User: The target is the ribosomal subunit interface protein from Bacillales: MIRFEIHGDNLTITDAIRNYIEEKIGKLERYFNDVPNAVAHVKVKTYSNSATKIEVTIPLKNVTLRAEERNDDLYAGIDLINNKLERQVSKI

The starting nanobody, numbered sequentially along the chain, is: QVQLQESGGGLVQAGGSLRLSCAASGNTSNITFMGWYRQAPGKEREFVAGIVRSDTFYADSVKGRFTISRDNAKNTVYLQMNSLKPEDTAVYYCAADDFRLFREYWGQGTQVTVSS

The two are predicted to dock like this:
């Protein structure tokens, strides 16, 4: 089960955003043969021009999965990050 | 500012069904998530179901019994609750978030009571 540490840079992550991150990215555990204590580190930052940057880092035993996206729609950004991480994890 | 108006709660016998509605009004341009939470007396509020565009998400305790849907033309989300159990008794809150302001909006809640 992936544990999440979600941090907003001078902002509070809503329950809806937290749940969406956990539901989308949490499904990656199905690609791990053994997922006892994986931790996903999520950082969210907004810019004055309405763009949002999301960074996700998941340190694993022999590899670190990492993706970032900058998107006007945070939920779309999370979807793109999940696609990038899924491609990485499918290679281990 | 966004306002959420719930309706459809009530008293129902175990095994019965209810349909909750939540209409959003005001400045809804940045509302992507809408969903339902519930709170039983003396317990913490818990997630029930949510919808983001076409993606739906459910708490394990309601999977297969509850269905969330959304009418974008009406800015309204629905929760169809089937096979209701006494454990489903709670105040159900509609929630939405504004992804630019990072602000949650809540309805006033609607009581659902399931008798045995």
């Amino acid at each position: 089960m992936i544990r999440f540490e979600i941090h907003g840079d001078n902002l509070t992550i809503t329950d809806a955003i937290r749940n969406y991150i956990e539901e989308k990215i949490g499904k990656l555990e199905r690609y791990f043969n053994d997922v006892p204590n994986a931790v996903a580190h999520v950082k969210v930052k907004t810019y004055s021009n309405s763009a949002t940057k999301i960074e996700v880092t998941i340190p694993l035993k022999n590899v670190t999965l990492r993706a970032e996206e900058r998107n006007d729609d945070l939920y779309a950004g999370i979807d793109l990050i999940n696609n990038k991480l899924e491609r990485q994890v499918s290679k281990i | 500012q966004v306002q959420l108006q719930e309706s459809g709660g009530g008293l129902v016998q175990a095994g019965g069904s209810l349909r909750l509605s939540c209409a959003a009004s005001g400045n809804t341009s940045n509302i992507t998530f809408m969903g339902w939470y519930r709170q039983a007396p003396g317990k913490e509020r818990e997630f029930v179901a949510g919808i983001v565009r076409s993606d739906t998400f459910y708490a394990d305790s309601v999977k297969g019994r509850f269905t969330i849907s959304r009418d974008n033309a009406k800015n309204t989300v629905y929760l169809q609750m089937n096979s209701l159990k006494p454990e489903d008794t709670a105040v159900y809150y509609c929630a939405a978030d504004d992804f630019r302001l990072f602000r949650e909006y809540w309805g006033q809640g609607t009581q659902v009571t399931v008798s045995s």

Advisor: All structures and binding outcomes here come from computed predictions, not measurements.

User: The binder's Asp55, in CDR2, forms a salt bridge with target Lys24 but sits near Asp79, a like charge. Does D55Y weaken the interaction?

Advisor: No, it is predicted to tighten, and this candidate becomes the parent for later swaps. Tyr55 lies against target Tyr20, Glu23 and Lys24 and hydrogen-bonds to Glu23. Broad ring contact with this helix, plus relief from repulsion, probably outweighs the lost salt bridge.

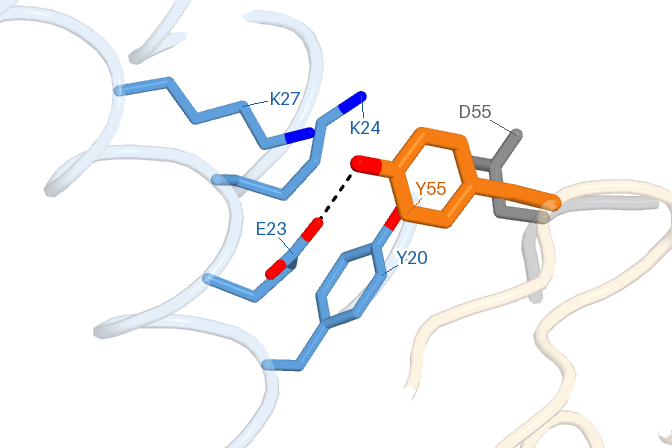
D55Y beside target Tyr20, Glu23, Lys24 and Lys27, with the old side chain gray, the new one orange and target residues blue. Throughout, dashed lines are the polar contacts of just the one model drawn; the discussion ignores those that don't recur across predictions.

User: In CDR3, our Phe99 rests on target Asp72, Asp73 and Tyr75. True or false: F99I makes a weaker binder.

Advisor: True, it is predicted to be weaker. Ile99 keeps Asp73 and Tyr75 but misses Asp72, and the binder's Asp97 stops packing against target Thr14. A branched side chain may fit here less well than a flat ring.

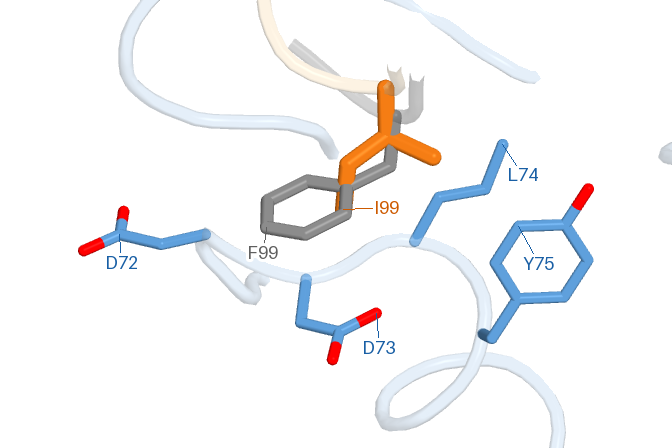
F99I with target Asp72, Asp73, Leu74 and Tyr75.

User: Our Asp97, also in CDR3, hydrogen-bonds to target Thr14 and Tyr75 and touches Ala16. Statement: changing it along with Phe99, as D97L/F99I, would impair recognition. True?

Advisor: True, predicted recognition is badly impaired, with no reliable bound arrangement. F99I alone costs less, which suggests that leucine adds damage, perhaps because it cannot make those hydrogen bonds.

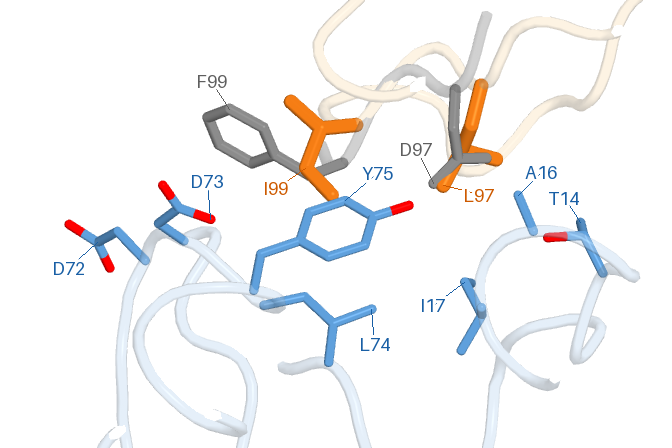
D97L/F99I with target Thr14, Ala16, Ile17 and Asp72 through Tyr75.

User: Our CDR3 residue Arg100 hydrogen-bonds to target Ser50. Rank R100Y against the parent: which binds more strongly?

Advisor: The parent, by a wide predicted margin. The candidate has no dependable placement. Tyrosine may lack the flexible reach needed for Ser50, or the positive charge may matter on this acidic target.

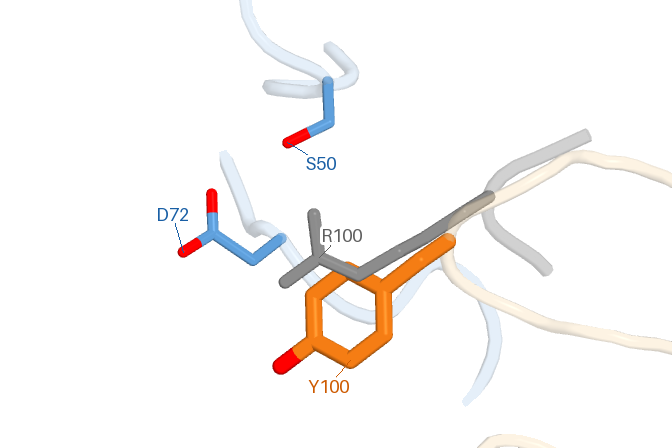
R100Y laid onto the parent's pose, with target Ser50 and Asp72.

User: I'm worried D97N might wreck binding, given Asp97's bonds to target Thr14 and Tyr75. Should I be?

Advisor: Yes, binding is predicted to worsen sharply, and the docking becomes uncertain. Asparagine is nearly the same size, but it is neutral and replaces an acceptor oxygen with a donor group. The site probably needs the carboxylate to accept bonds from both target residues.

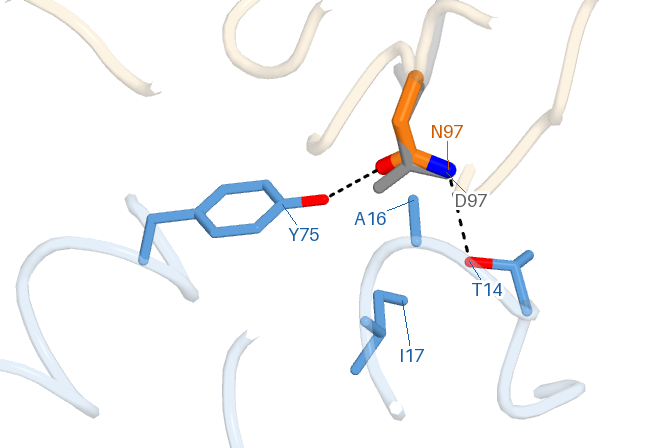
D97N with target Thr14, Ala16, Ile17 and Tyr75.

User: Our Thr32, in CDR1, touches target Tyr75, while our Tyr55 contacts Tyr20, Glu23 and Lys24. Is T32D/Y55F stronger or weaker than the parent?

Advisor: Much weaker in the prediction, with no convincing complex. Asp32 could be repelled by target Asp73, and Phe55 lacks the hydroxyl for bonding to Glu23. The two effects cannot be separated.

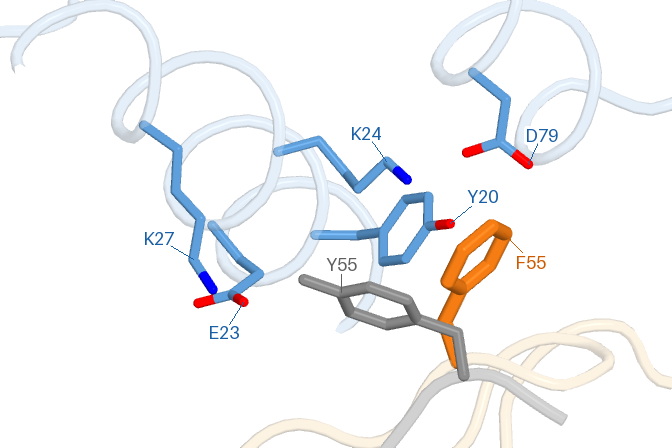
Y55F laid onto the parent's pose, with target Tyr20, Glu23, Lys24, Lys27 and Asp79.

User: Does Y55N, replacing our ring against target Tyr20, Glu23 and Lys24, weaken the interaction?

Advisor: Yes, the modelled interaction weakens greatly and no clear pose emerges. Asparagine offers neither tyrosine's broad surface nor the original aspartate's salt bridge. Simply removing the negative charge therefore seems insufficient to explain the gain from D55Y.

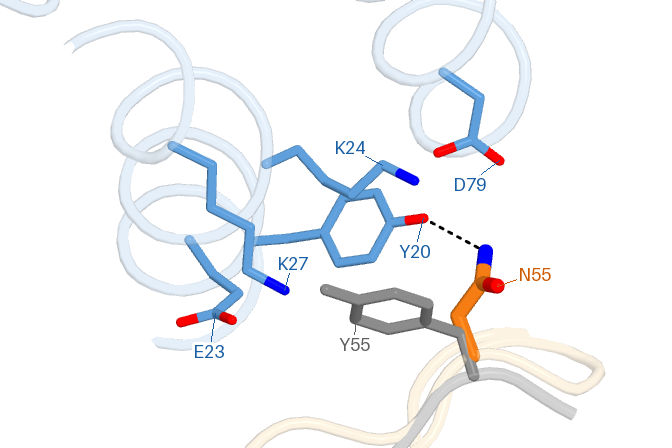
Y55N with target Tyr20, Glu23, Lys24, Lys27 and Asp79.

User: True or false: Y55N/F99N, replacing that ring and the one on target Asp72, Asp73 and Tyr75, makes a weaker binder.

Advisor: True, it is predicted to be far weaker, again without a trustworthy pose. Y55N does this on its own, so the pair says little about Asn99.

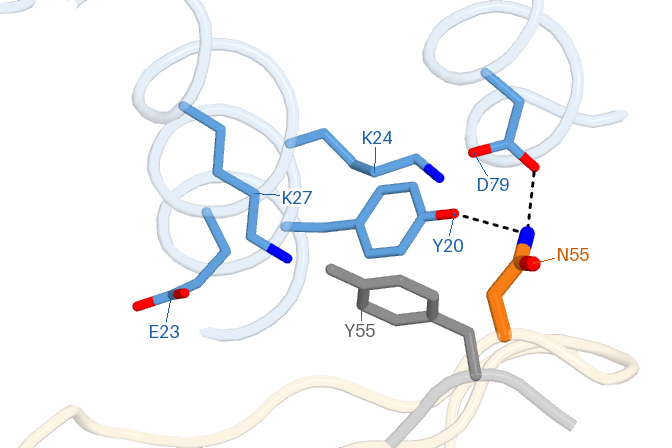
Y55N from the double swap, with target Tyr20, Glu23, Lys24, Lys27 and Asp79.

User: Our Glu104, in CDR3, touches target Thr14 and Asp15 and hydrogen-bonds to the backbone of Asp15 and Ala16. Statement: E104V would impair recognition. True?

Advisor: Not true; predicted recognition improves greatly, making this the new parent. Val104 touches only Thr14. Elsewhere, the binder's Thr32 gains a hydrogen bond to target Asp73, while its Arg45 loses a salt bridge to Asp15. Glutamate places a negative charge close to Asp15, and removing that repulsion plausibly outweighs the lost bonds.

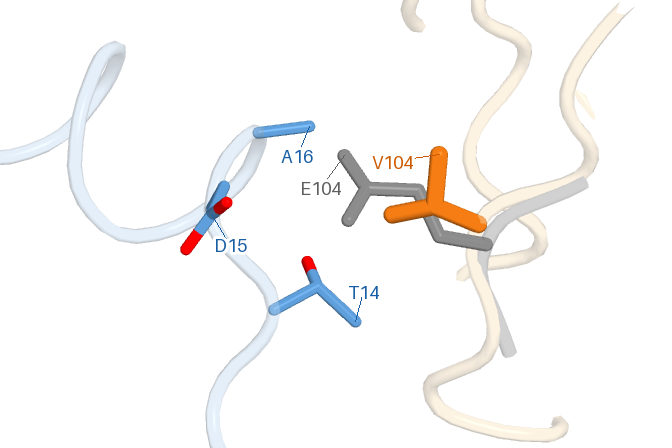
E104V with target Thr14, Asp15 and Ala16.

User: Our Phe99 still sits on target Asp72, Asp73 and Tyr75. Which binds more strongly, F99Y or the parent?

Advisor: Neither; they look equivalent in the prediction, so the parent stays. Tyr99 retains Asp73 and Tyr75 but loses Asp72. Isoleucine loses that contact too, so ring shape may explain the difference between them.

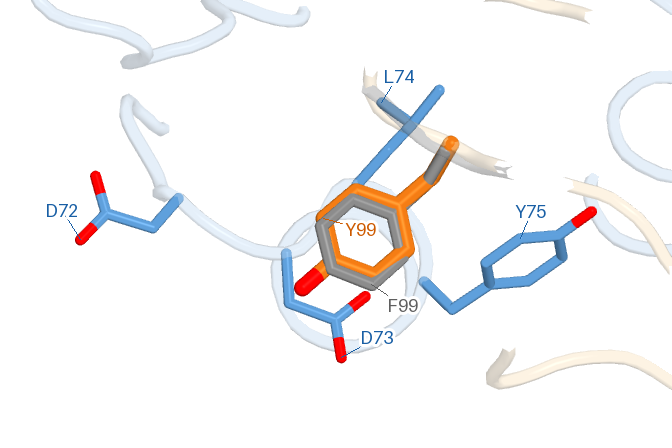
F99Y with target Asp72, Asp73, Leu74 and Tyr75.

User: Our Thr32 now bonds to target Asp73 and touches Tyr75, and our Asp97 bonds to Thr14 and Tyr75. Should I worry about T32N/D97E?

Advisor: Yes, predicted binding falls steeply, leaving no credible placement. Glutamate keeps the charge, but its extra carbon may push the carboxylate past its partners. Asn32 could equally be responsible.

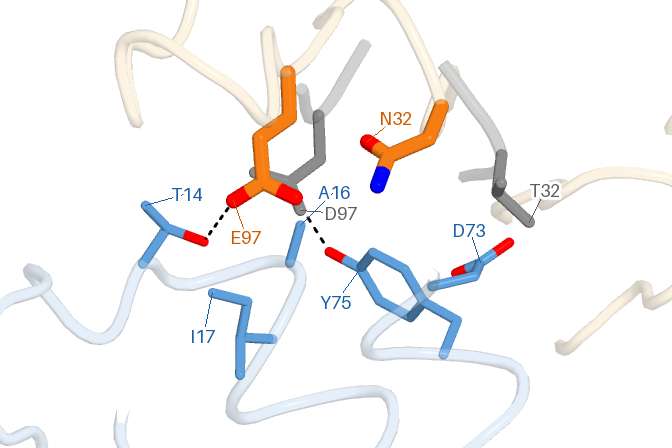
T32N/D97E with target Thr14, Ala16, Ile17, Asp73 and Tyr75.

User: T32G removes our side chain against target Asp73 and Tyr75. Is that candidate stronger or weaker than the parent?

Advisor: Weaker, by prediction. Gly32 only grazes Tyr75 and loses the Asp73 bond. In the binder's framework, Tyr37 also loses target Asp15 and Ala16, and Phe47 loses Asn19. Threonine may help seat the whole nanobody.

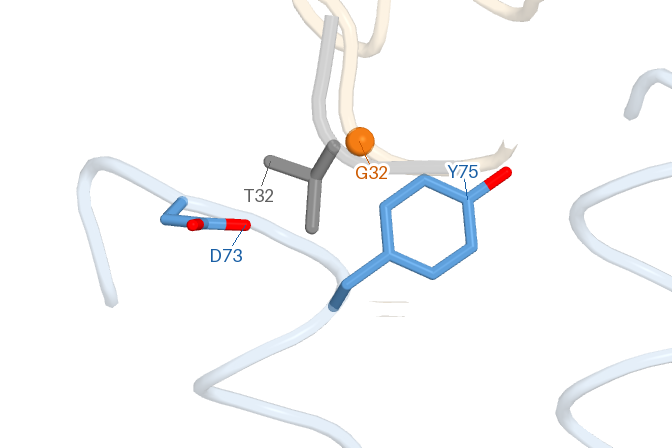
T32G with target Asp73 and Tyr75.

User: Our Phe99 covers target Asp72, Asp73 and Tyr75, and our Arg100 leans on Ser50. Does F99N/R100Q weaken the interaction?

Advisor: Yes, severely in the model, which finds no reliable docking. A ring and a positive charge disappear together, and either loss could account for it.

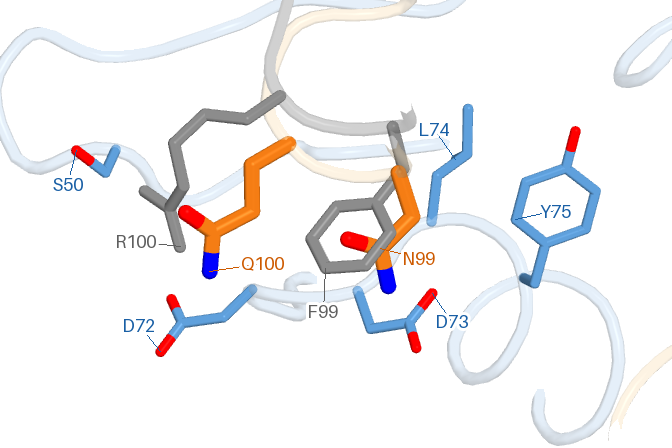
F99N/R100Q laid onto the parent's pose, with target Ser50 and Asp72 through Tyr75.

User: Our Thr28 in CDR1 and Thr56 in CDR2 make no consistent contact with the target. True or false: T28I/T56P makes a weaker binder.

Advisor: False, it is predicted to be stronger and becomes the parent. Neither new residue holds on to the target either, so contacts don't explain the gain. Proline might stiffen CDR2 between the binder's Tyr55 and Phe57, but neither swap is tested alone.

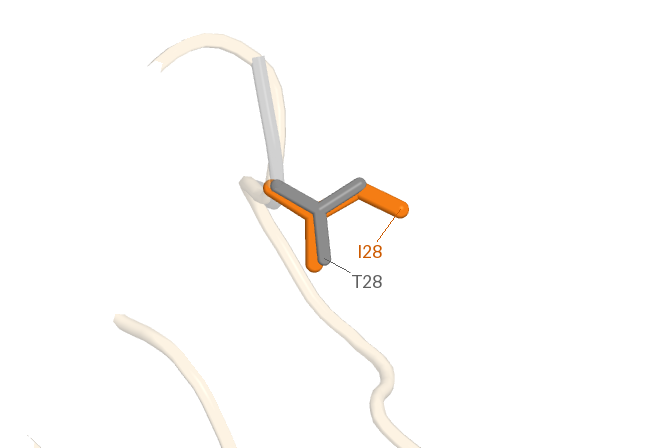
T28I, with no target residue near enough to draw.

User: In this parent, our Phe99 again meets target Asp72, Asp73 and Tyr75. Statement: F99Y would impair recognition here. True?

Advisor: True, predicted recognition is greatly impaired. Tyr99 touches target Asp73, Leu74 and Tyr75, and the binder's Thr32 loses its bond to Asp73. These shifts don't fully explain so large a drop, but they show that a swap tolerated in one parent may be costly in another.

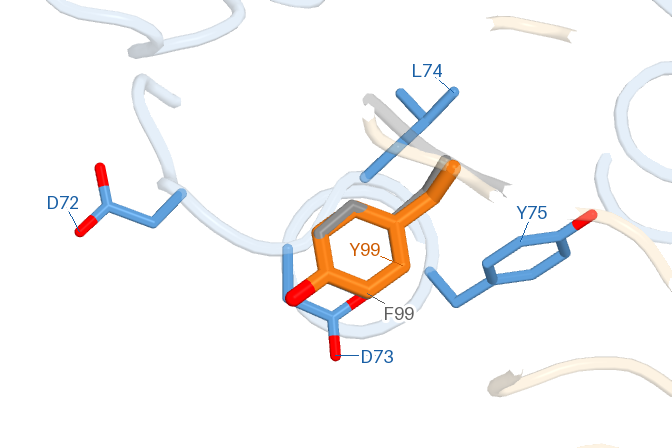
F99Y with target Asp72, Asp73, Leu74 and Tyr75.

User: Our Arg100 rests on target Ser50 and hydrogen-bonds to its backbone. How does R100E rank against the parent?

Advisor: The parent is expected to bind far more strongly, and the candidate's placement is unresolved. Glutamate cannot donate that bond and may be repelled by target Asp72 and Asp73. Neutral tyrosine also fares badly, so repulsion is unlikely to be the whole story.

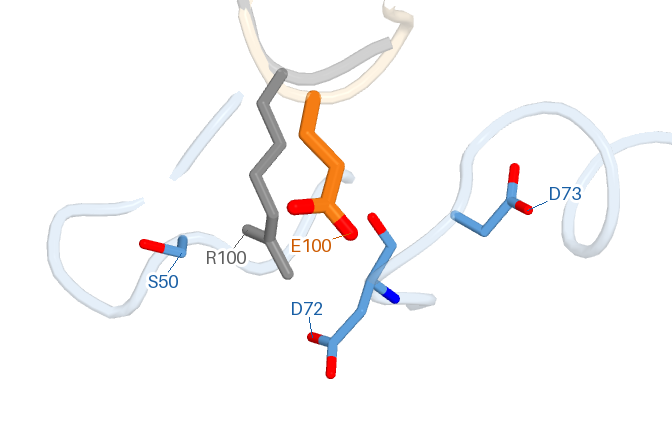
R100E laid onto the parent's pose, with target Ser50, Asp72 and Asp73.

User: Our Asp97 still links target Thr14 and Tyr75. Should I worry that D97S might wreck binding?

Advisor: Yes, binding is predicted to be much worse, with no settled pose. Serine is uncharged and probably too short to bridge both partners, so the parent stands.

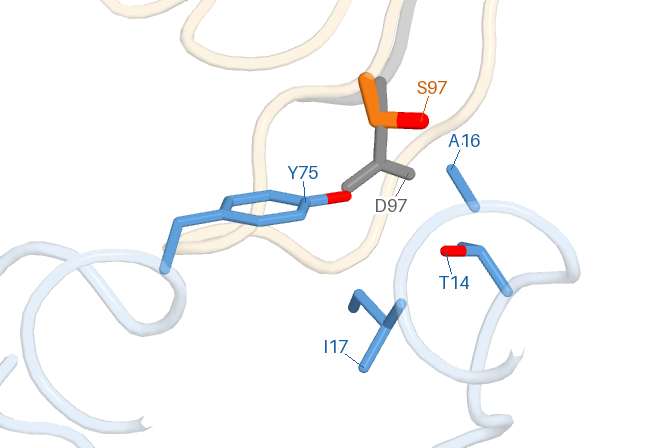
D97S with target Thr14, Ala16, Ile17 and Tyr75.

User: Which design comes out best, and what does this target want?

Advisor: The best carries T28I/D55Y/T56P/E104V, with a confidently modelled interface and far better predicted binding than the start: QVQLQESGGGLVQAGGSLRLSCAASGNISNITFMGWYRQAPGKEREFVAGIVRSYPFYADSVKGRFTISRDNAKNTVYLQMNSLKPEDTAVYYCAADDFRLFRVYWGQGTQVTVSS

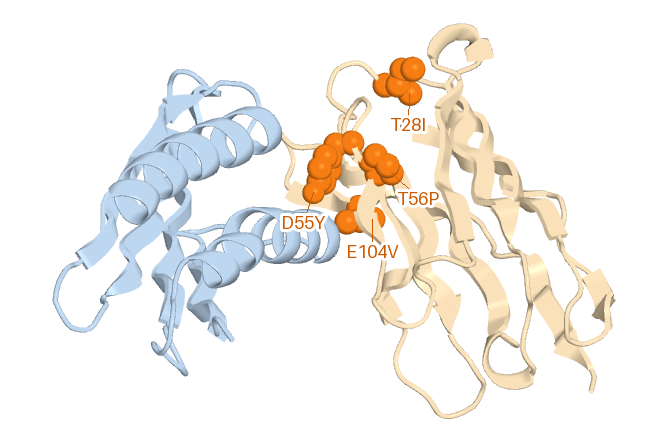
The final complex, with the target pale blue, the binder pale orange and the changed side chains as orange spheres.

In the binder, the predictions favor tyrosine at 55, lying along the target's Tyr20, Glu23 and Lys24 and bonding to Glu23 and Lys27. Around target Tyr75, they favor aspartate at 97, which also bonds to Thr14, phenylalanine at 99, and threonine at 32, which bonds to Asp73. They prefer arginine at 100 for target Ser50 and a neutral valine at 104 near Asp15. Ile28 and Pro56 are supported only as a pair.

Other binder contacts go untested, including Phe102 against target Leu11, Ile17, Val44, Thr46 and Leu74, Arg53's salt bridge to Asp73, and the packing of Phe33, Val52 and Phe57 on the helices.

The predictions argue against negative charge at binder positions 100 and 104, asparagine at 55 and glycine at 32. They also discourage replacing Asp97 or Phe99, even with close chemical relatives.